# Substitutions in an antibody Fv against an FF domain-containing protein

The target was an FF domain-containing protein from Clupeocephala: MKEEHKEKQSKLLQAKDQYRKLLEESKITSRSTFKEFCDKYGRDQRFKQVLKKNDQEHFFNQFINVLKKRDKENRMRLRKMR

Starting Fv, with heavy (HC) and light (LC) chains each numbered sequentially: VH: QVQLQESGPGLVKPSETLSLTCTVSGGSINLRLDYLGWIRQPPGKGLEWIGSIFGNGITAYNPSLKSRVTISVDTSKNQFSLKMNSMTAADTAVYYCAREREHPDLNSDDDTPELQKYWGQGTLVTVSS VL: QSALTQPPSVSGAPGQRVAISCTGSSANIGAGNPVHWYQQLPRTAPKLLIYGNSNRKSGVPDRFSGSQSGTSASLVITGLQPEDEADYFCQSDDDTGVIEVFGTGTKVTVL

Modelled complex:
Amino acid sequence: MKEEHKEKQSKLLQAKDQYRKLLEESKITSRSTFKEFCDKYGRDQRFKQVLKKNDQEHFFNQFINVLKKRDKENRMRLRKMR
Amino acid sequence: QVQLQESGPGLVKPSETLSLTCTVSGGSINLRLDYLGWIRQPPGKGLEWIGSIFGNGITAYNPSLKSRVTISVDTSKNQFSLKMNSMTAADTAVYYCAREREHPDLNSDDDTPELQKYWGQGTLVTVSS
Amino acid sequence: QSALTQPPSVSGAPGQRVAISCTGSSANIGAGNPVHWYQQLPRTAPKLLIYGNSNRKSGVPDRFSGSQSGTSASLVITGLQPEDEADYFCQSDDDTGVIEVFGTGTKVTVL
Repeated sequence: MKEEHKEKQSKLLQAKDQYRKLLEESKITSRSTFKEFCDKYGRDQRFKQVLKKNDQEHFFNQFINVLKKRDKENRMRLRKMR
Repeated sequence: QVQLQESGPGLVKPSETLSLTCTVSGGSINLRLDYLGWIRQPPGKGLEWIGSIFGNGITAYNPSLKSRVTISVDTSKNQFSLKMNSMTAADTAVYYCAREREHPDLNSDDDTPELQKYWGQGTLVTVSS
Repeated sequence: QSALTQPPSVSGAPGQRVAISCTGSSANIGAGNPVHWYQQLPRTAPKLLIYGNSNRKSGVPDRFSGSQSGTSASLVITGLQPEDEADYFCQSDDDTGVIEVFGTGTKVTVL
């Protein structure tokens, strides 16, 4: 019971880390949609090993939020430099 | 694991141009996420920021160096570069490249993602006749 | 252009507490820019210890803590260990948020 739970959690963390690496290597922008990402990368093993579609979409949306935050910060910095 | 490695000449003559390249391995450059920078440290002294490139090609430079510094990136080679004109003895230093990136925590809704800042090992550049 | 001011050195015996100040201005720390702290062991590149004023990097012992108030920041090392002997630098940004401003550096000596 404890050994099974610990092993399952470890595999989930590995899958999340690999999915994050796929997102970082992709050329998506803050305007990219989950559908567009699935169409392009849905066959990638790092995508597929996140078994639940809700998790795939949730992780994608978390990453989009990071991109949006970074885009906003860069626009503010560019304006201040001018 | 991401690693950065500086390459370029260790000796530069006064008035000449320094060219350094930073090669990133173990991960890809992503200018939407990355702040890619150059920092130098004269022997036995503190750290001085030279400049950075970010936001899909926006550059910012230390005002005291701005007139003679250019930073560029080549994403296809996973490299970014420093060019510094009109070198003098005062420019003798260890030169570091660095990549700063915020990592989202995919396991939680935490508002404070962990900052990654990886530095190259540094390369000594001596300006001497 | 202006460096953040740090004491040149601090020292303590093993197990003691040392504090390193990082004094800035309204143009950097006082503009709301976060403070980061780096440890630099001899002949090595700096390593990030503390980011965003007070967040420890993964793997950094909890005897390291950071804080910020007004235009200044502080790094505190409790339970000082021989391996903590190094140079420590603070870093923030200018009021644009893109020009990096480093502290002058503090050598920590373990007696």

All structures and binding effects here were computed, not measured, and may be mistaken.

## HC L33Y and LC T96E

The predicted effect of HC L33Y with LC T96E was a large decrease in binding against the starting design, the first reference. HC L33, in CDR-H1, had rested on target F63 and L67, and LC T96, in CDR-L3, on target K80. The mutant could not be placed reliably. Tyrosine may have been too polar for that hydrophobic patch, but neither substitution was tested alone.

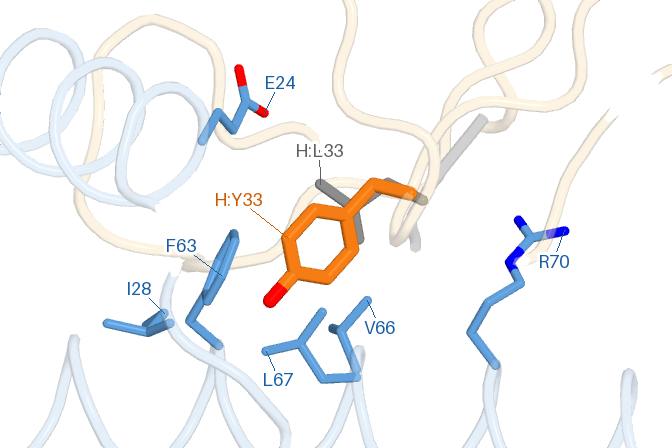
HC L33Y overlaid on the reference pose near target F63 and L67, with the old side chain gray, the new orange and target residues blue. The close-ups each come from a single predicted structure, whose polar contacts are dashed; the description keeps to bonds found in a majority of the models.

## HC L33K and E102R

With HC L33K and E102R, modelled binding dropped sharply. HC E102, in CDR-H3, had formed a salt bridge with target K69. No dependable pose emerged, but positive charges beside that lysine and on the hydrophobic patch could both have been costly.

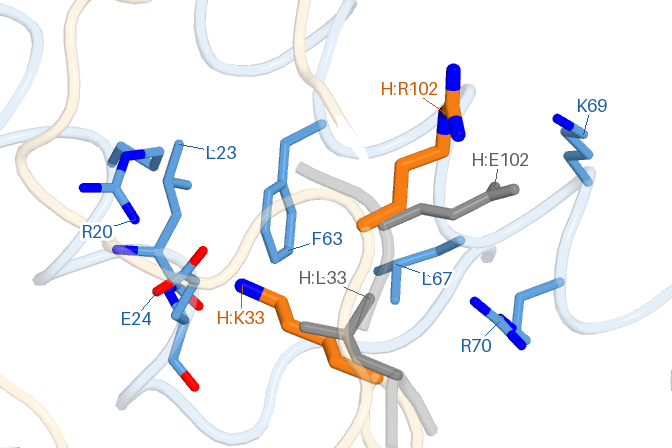
HC L33K and E102R overlaid on the reference pose near target F63, L67 and K69.

## HC N107P

HC N107P loosened the predicted hold on the target. The asparagine had only grazed target L13 and K16, and the mutant's placement was uncertain. Contacts explained little, though proline may have constrained CDR-H3 unfavorably.

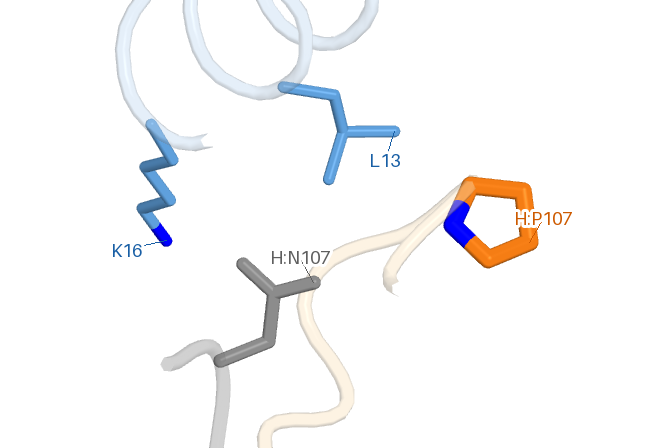
HC N107P overlaid on the reference pose beside target L13 and K16.

## HC E102L

Compared with the reference, HC E102L produced tighter predicted binding. Glutamate had paired with target K69 but also sat near the like-charged target E73. Leucine lay against K69 instead, probably using the lysine's hydrocarbon stem while removing the repulsion. HC E100 also gained a salt bridge with target R70, and HC P113 met K69. This mutant became the reference.

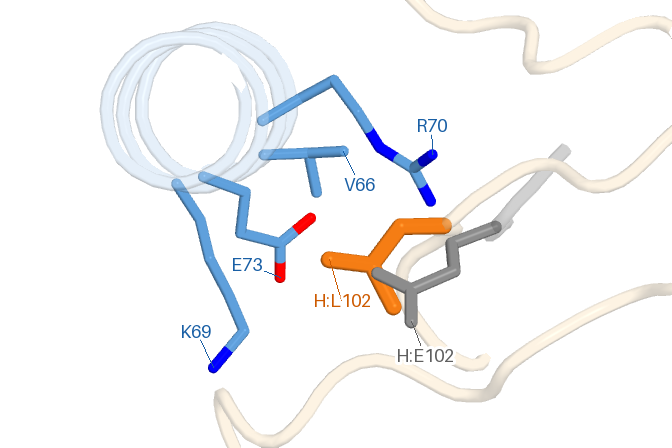
HC E102L among target V66, K69, R70 and E73.

## HC S28W

HC S28W was expected to leave binding about as it was. Serine had skimmed target E25. Tryptophan leaned on it more fully, but HC L106 lost its backbone hydrogen bond to target K16. The extra bulk brought no net benefit and was not kept.

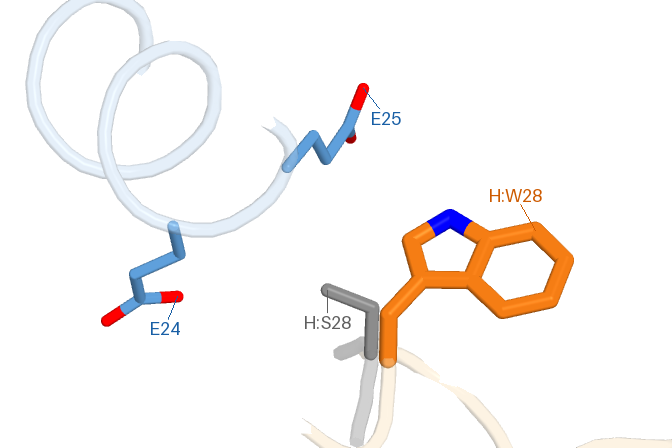
HC S28W beside target E24 and E25.

## HC R101I and P113L

For HC R101I with P113L, the computed change in binding was negligible. Isoleucine gave up arginine's salt bridge to target E24, while leucine extended proline's contact from target K69 to V66. Hydrogen bonds from HC H103 to target R20 and HC L106 to target K16 disappeared. Gains and losses may have cancelled, and the reference stayed.

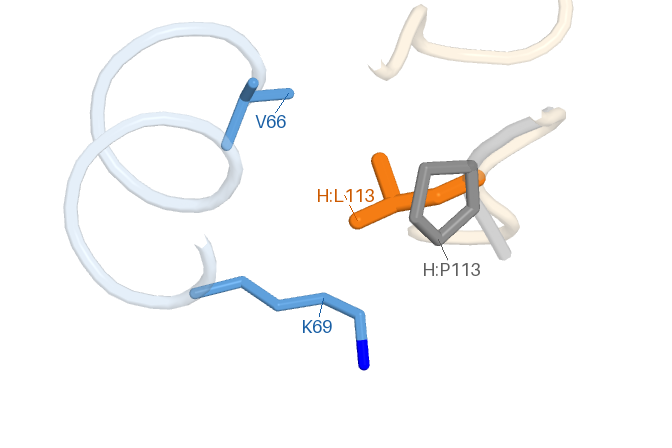
HC P113L beside target V66 and K69.

## HC E100V and P104K

When HC E100V and P104K were tried, predicted binding fell steeply. Valine lost glutamate's salt bridge to target R70, and lysine lay against target Q62 where proline had covered V66. The same HC H103 and L106 hydrogen bonds vanished as in the previous, neutral mutant, so the substituted positions seemed the likelier cause.

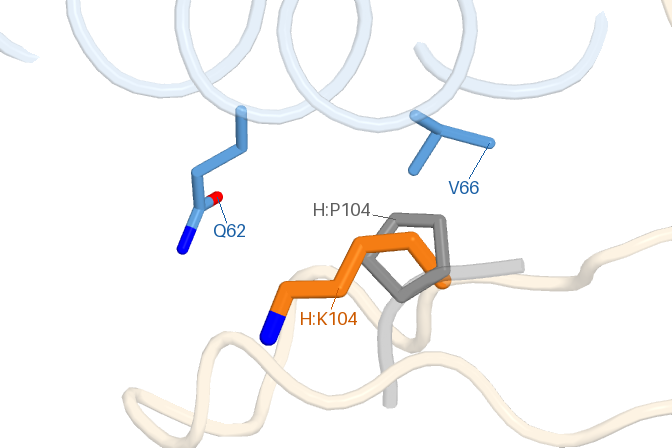
HC P104K near target Q62 and V66.

## HC L33F and L106F

With HC L33F and L106F present, the modelled hold stayed much the same. HC F33 kept target F63 and L67 and added E24. HC F106 reached target R20, F59 and Q62, but gave up leucine's contact with target D17 and backbone hydrogen bond to K16. Among other shifts, HC E100 lost its salt bridge. The rings seemed merely to trade contacts and were not retained.

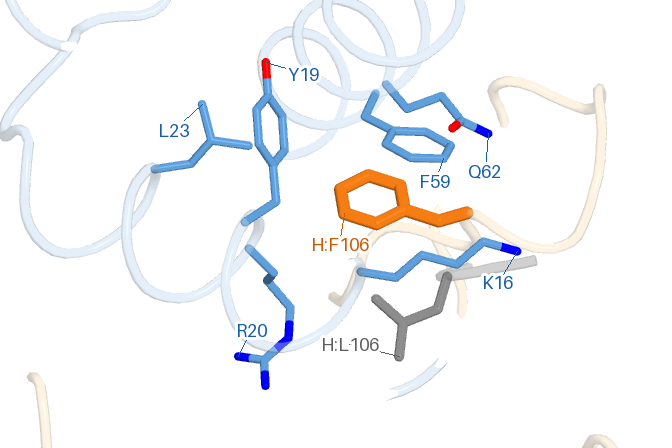
HC L106F near target K16, R20, F59 and Q62, with the old binder overlaid on the new pose.

## HC L33G

HC L33G produced far looser predicted binding than the reference, with no trustworthy pose. Glycine left no side chain to cover target F63 and L67 and may also have made the loop more flexible. Made alone, this substitution pointed to HC L33 as an anchor.

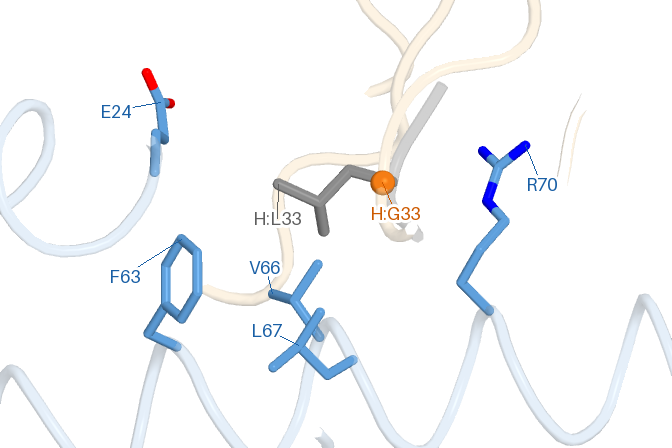
HC L33G overlaid on the reference pose near target F63 and L67.

## HC D105S and LC D95S

HC D105S with LC D95S was expected to improve binding. HC D105 had made no lasting contact, whereas serine formed a backbone hydrogen bond with target K16. LC position 95 only brushed target K80 before and after. HC L33 gained contact with target E24, HC L102 with target V66, and HC P104 with target F63. The loops may have seated better, though credit could not be divided. Both serines entered the reference.

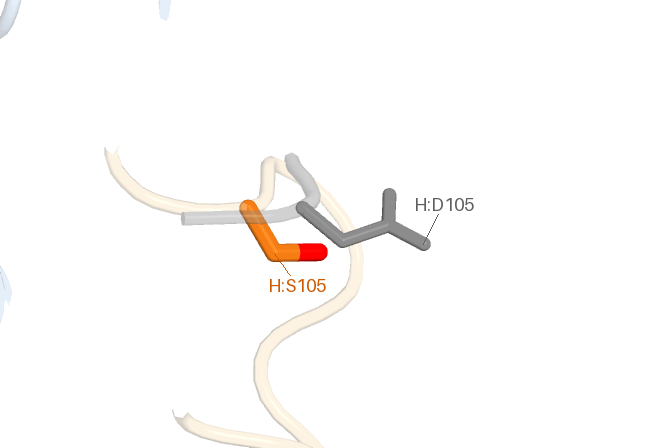
HC D105S, with no target residue near enough to be drawn.

## HC L33F and R101H

The predicted result of HC L33F with R101H was a large decrease in binding. Phenylalanine kept target F63 and L67 but lost leucine's contact with E24 and backbone hydrogen bond to R70. Histidine replaced the salt bridge to target E24 with a hydrogen bond, and HC H103 lost its own bond to E24. Both positions had tolerated change in other combinations, so the pairing or the newer reference may have mattered.

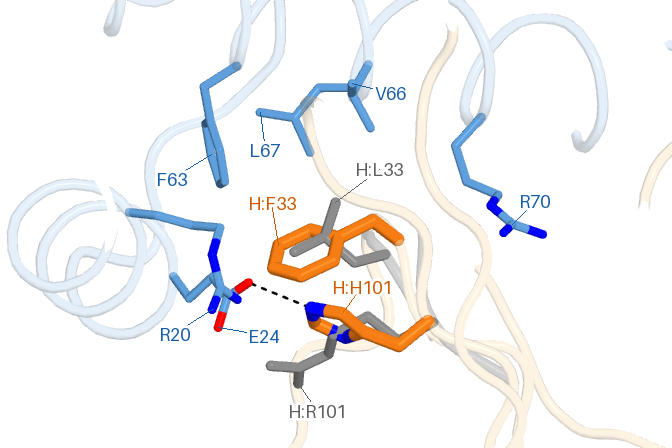
HC L33F and R101H near target E24, F63, L67 and R70.

## HC D34L and P113V

With HC D34L and P113V, modelled binding dropped heavily. HC D34 had lightly touched target R70, while HC P113 had rested on target V66 and K69. Without a reliable pose, the cause remained unclear, although either substitution could have altered loop shape.

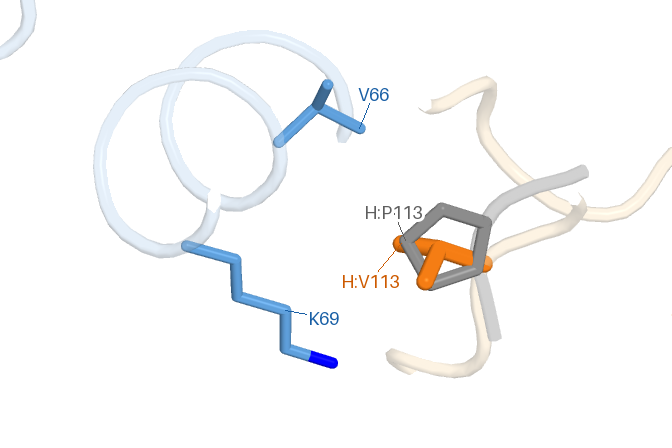
HC P113V beside target V66 and K69.

## HC S28W and L102Q

Together, HC S28W and L102Q loosened the predicted hold. Tryptophan grazed target E25 where serine had grazed K27. Glutamine left leucine's site on target V66 and K69 for R70, and HC D111 lost its hydrogen bond to target Q62. Since S28W had earlier been neutral alone, losing the hydrophobic leucine was the likelier cause.

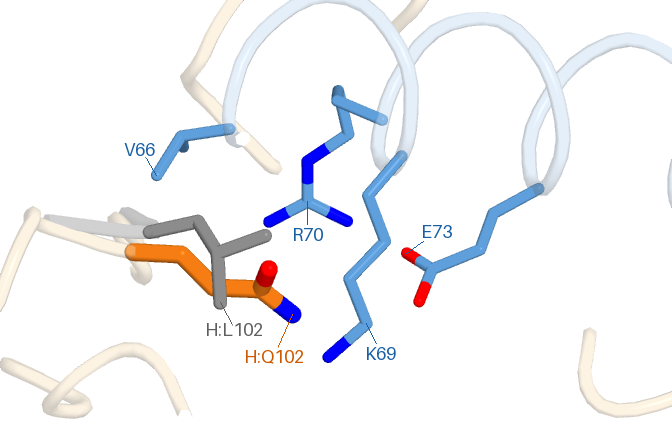
HC L102Q among target V66, K69, R70 and E73.

## HC H103T and LC K57R

HC H103T with LC K57R produced tighter computed binding. Threonine preserved histidine's contact with target R20 and hydrogen bond to E24. LC position 57, in CDR-L2, made no steady contact either way. HC E114 gained a salt bridge with target R20, HC P104 shifted its packing from R20 to target F59, and HC L106 reached target L13, although HC S105 lost its hydrogen bond. The smaller threonine may have let CDR-H3 resettle, but its effect was not isolated. This pair joined the reference.

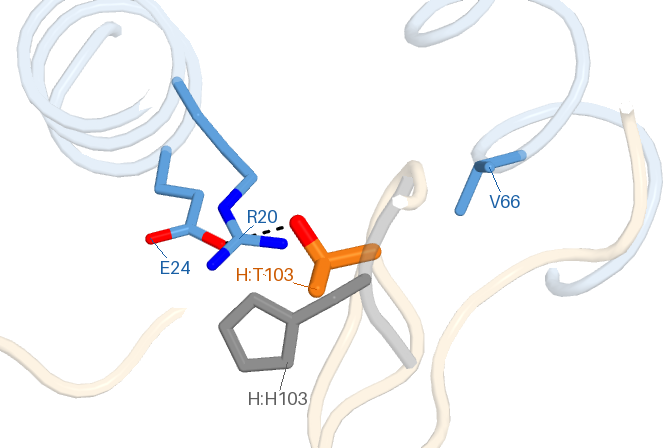
HC H103T near target R20, E24 and V66.

## HC R101E and E114G

HC R101E with E114G was expected to weaken binding greatly. The salt bridges from HC R101 to target E24 and HC E114 to target R20 both disappeared, and CDR-H1 contacts rearranged. Isoleucine had been tolerated at HC 101 in another pairing, so repulsion between the new glutamate and E24, or the loss of E114, may have made the difference.

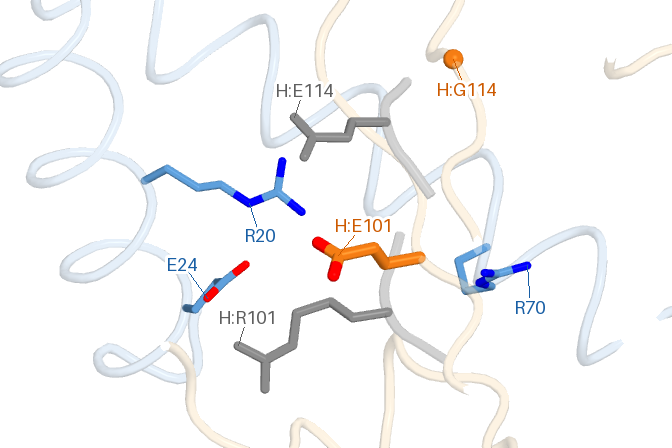
HC R101E and E114G near target R20, E24 and R70.

## HC Q116W

For HC Q116W, the predicted change in binding was a large decrease. Glutamine had just brushed target R20, and tryptophan found no stable contact. HC T103 lost its contacts with target R20 and E24, and HC P104 its backbone hydrogen bond to R20, suggesting that the bulky ring displaced CDR-H3.

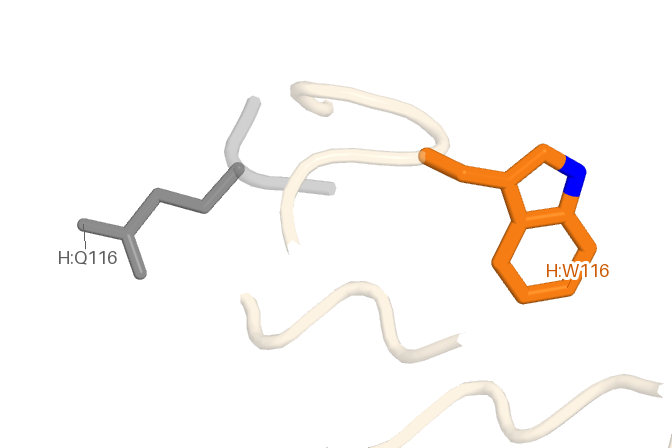
HC Q116W, with the old binder overlaid on the new pose and no target residue near enough to be drawn.

## What the predictions favored

The best design carried HC E102L, H103T and D105S with LC K57R and D95S. It had a confidently modelled interface and was predicted to bind far better than the start.

Final sequence: VH: QVQLQESGPGLVKPSETLSLTCTVSGGSINLRLDYLGWIRQPPGKGLEWIGSIFGNGITAYNPSLKSRVTISVDTSKNQFSLKMNSMTAADTAVYYCARERLTPSLNSDDDTPELQKYWGQGTLVTVSS VL: QSALTQPPSVSGAPGQRVAISCTGSSANIGAGNPVHWYQQLPRTAPKLLIYGNSNRRSGVPDRFSGSQSGTSASLVITGLQPEDEADYFCQSDDSTGVIEVFGTGTKVTVL

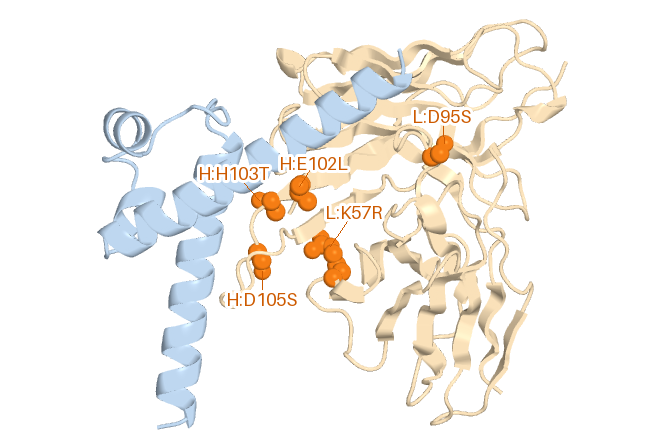
The final complex, with the target pale blue, the binder pale orange and substituted side chains as orange spheres.

The predictions favored hydrophobic side chains over the target's central helical surface: leucine at HC 33 on target F63 and L67, leucine at HC 102 on target V66 and K69, and proline at HC 104 and 113. Around these, favored designs paired HC E100 with target R70, HC R101 with target E24, and HC E114 with target R20, while a small polar threonine at HC 103 bonded to E24. HC L106 covered target L13 and K16. CDR-H2 and CDR-L3 contacts around target R77 and M81 were present but little tested.

The predictions argued against glycine at HC 33, proline at HC 107 and tryptophan at HC 116. Less certainly, because the substitutions came in pairs, they disfavored charge at HC 33 or 104, polar replacements for HC L102, and breaking the salt bridges to target R20 and R70.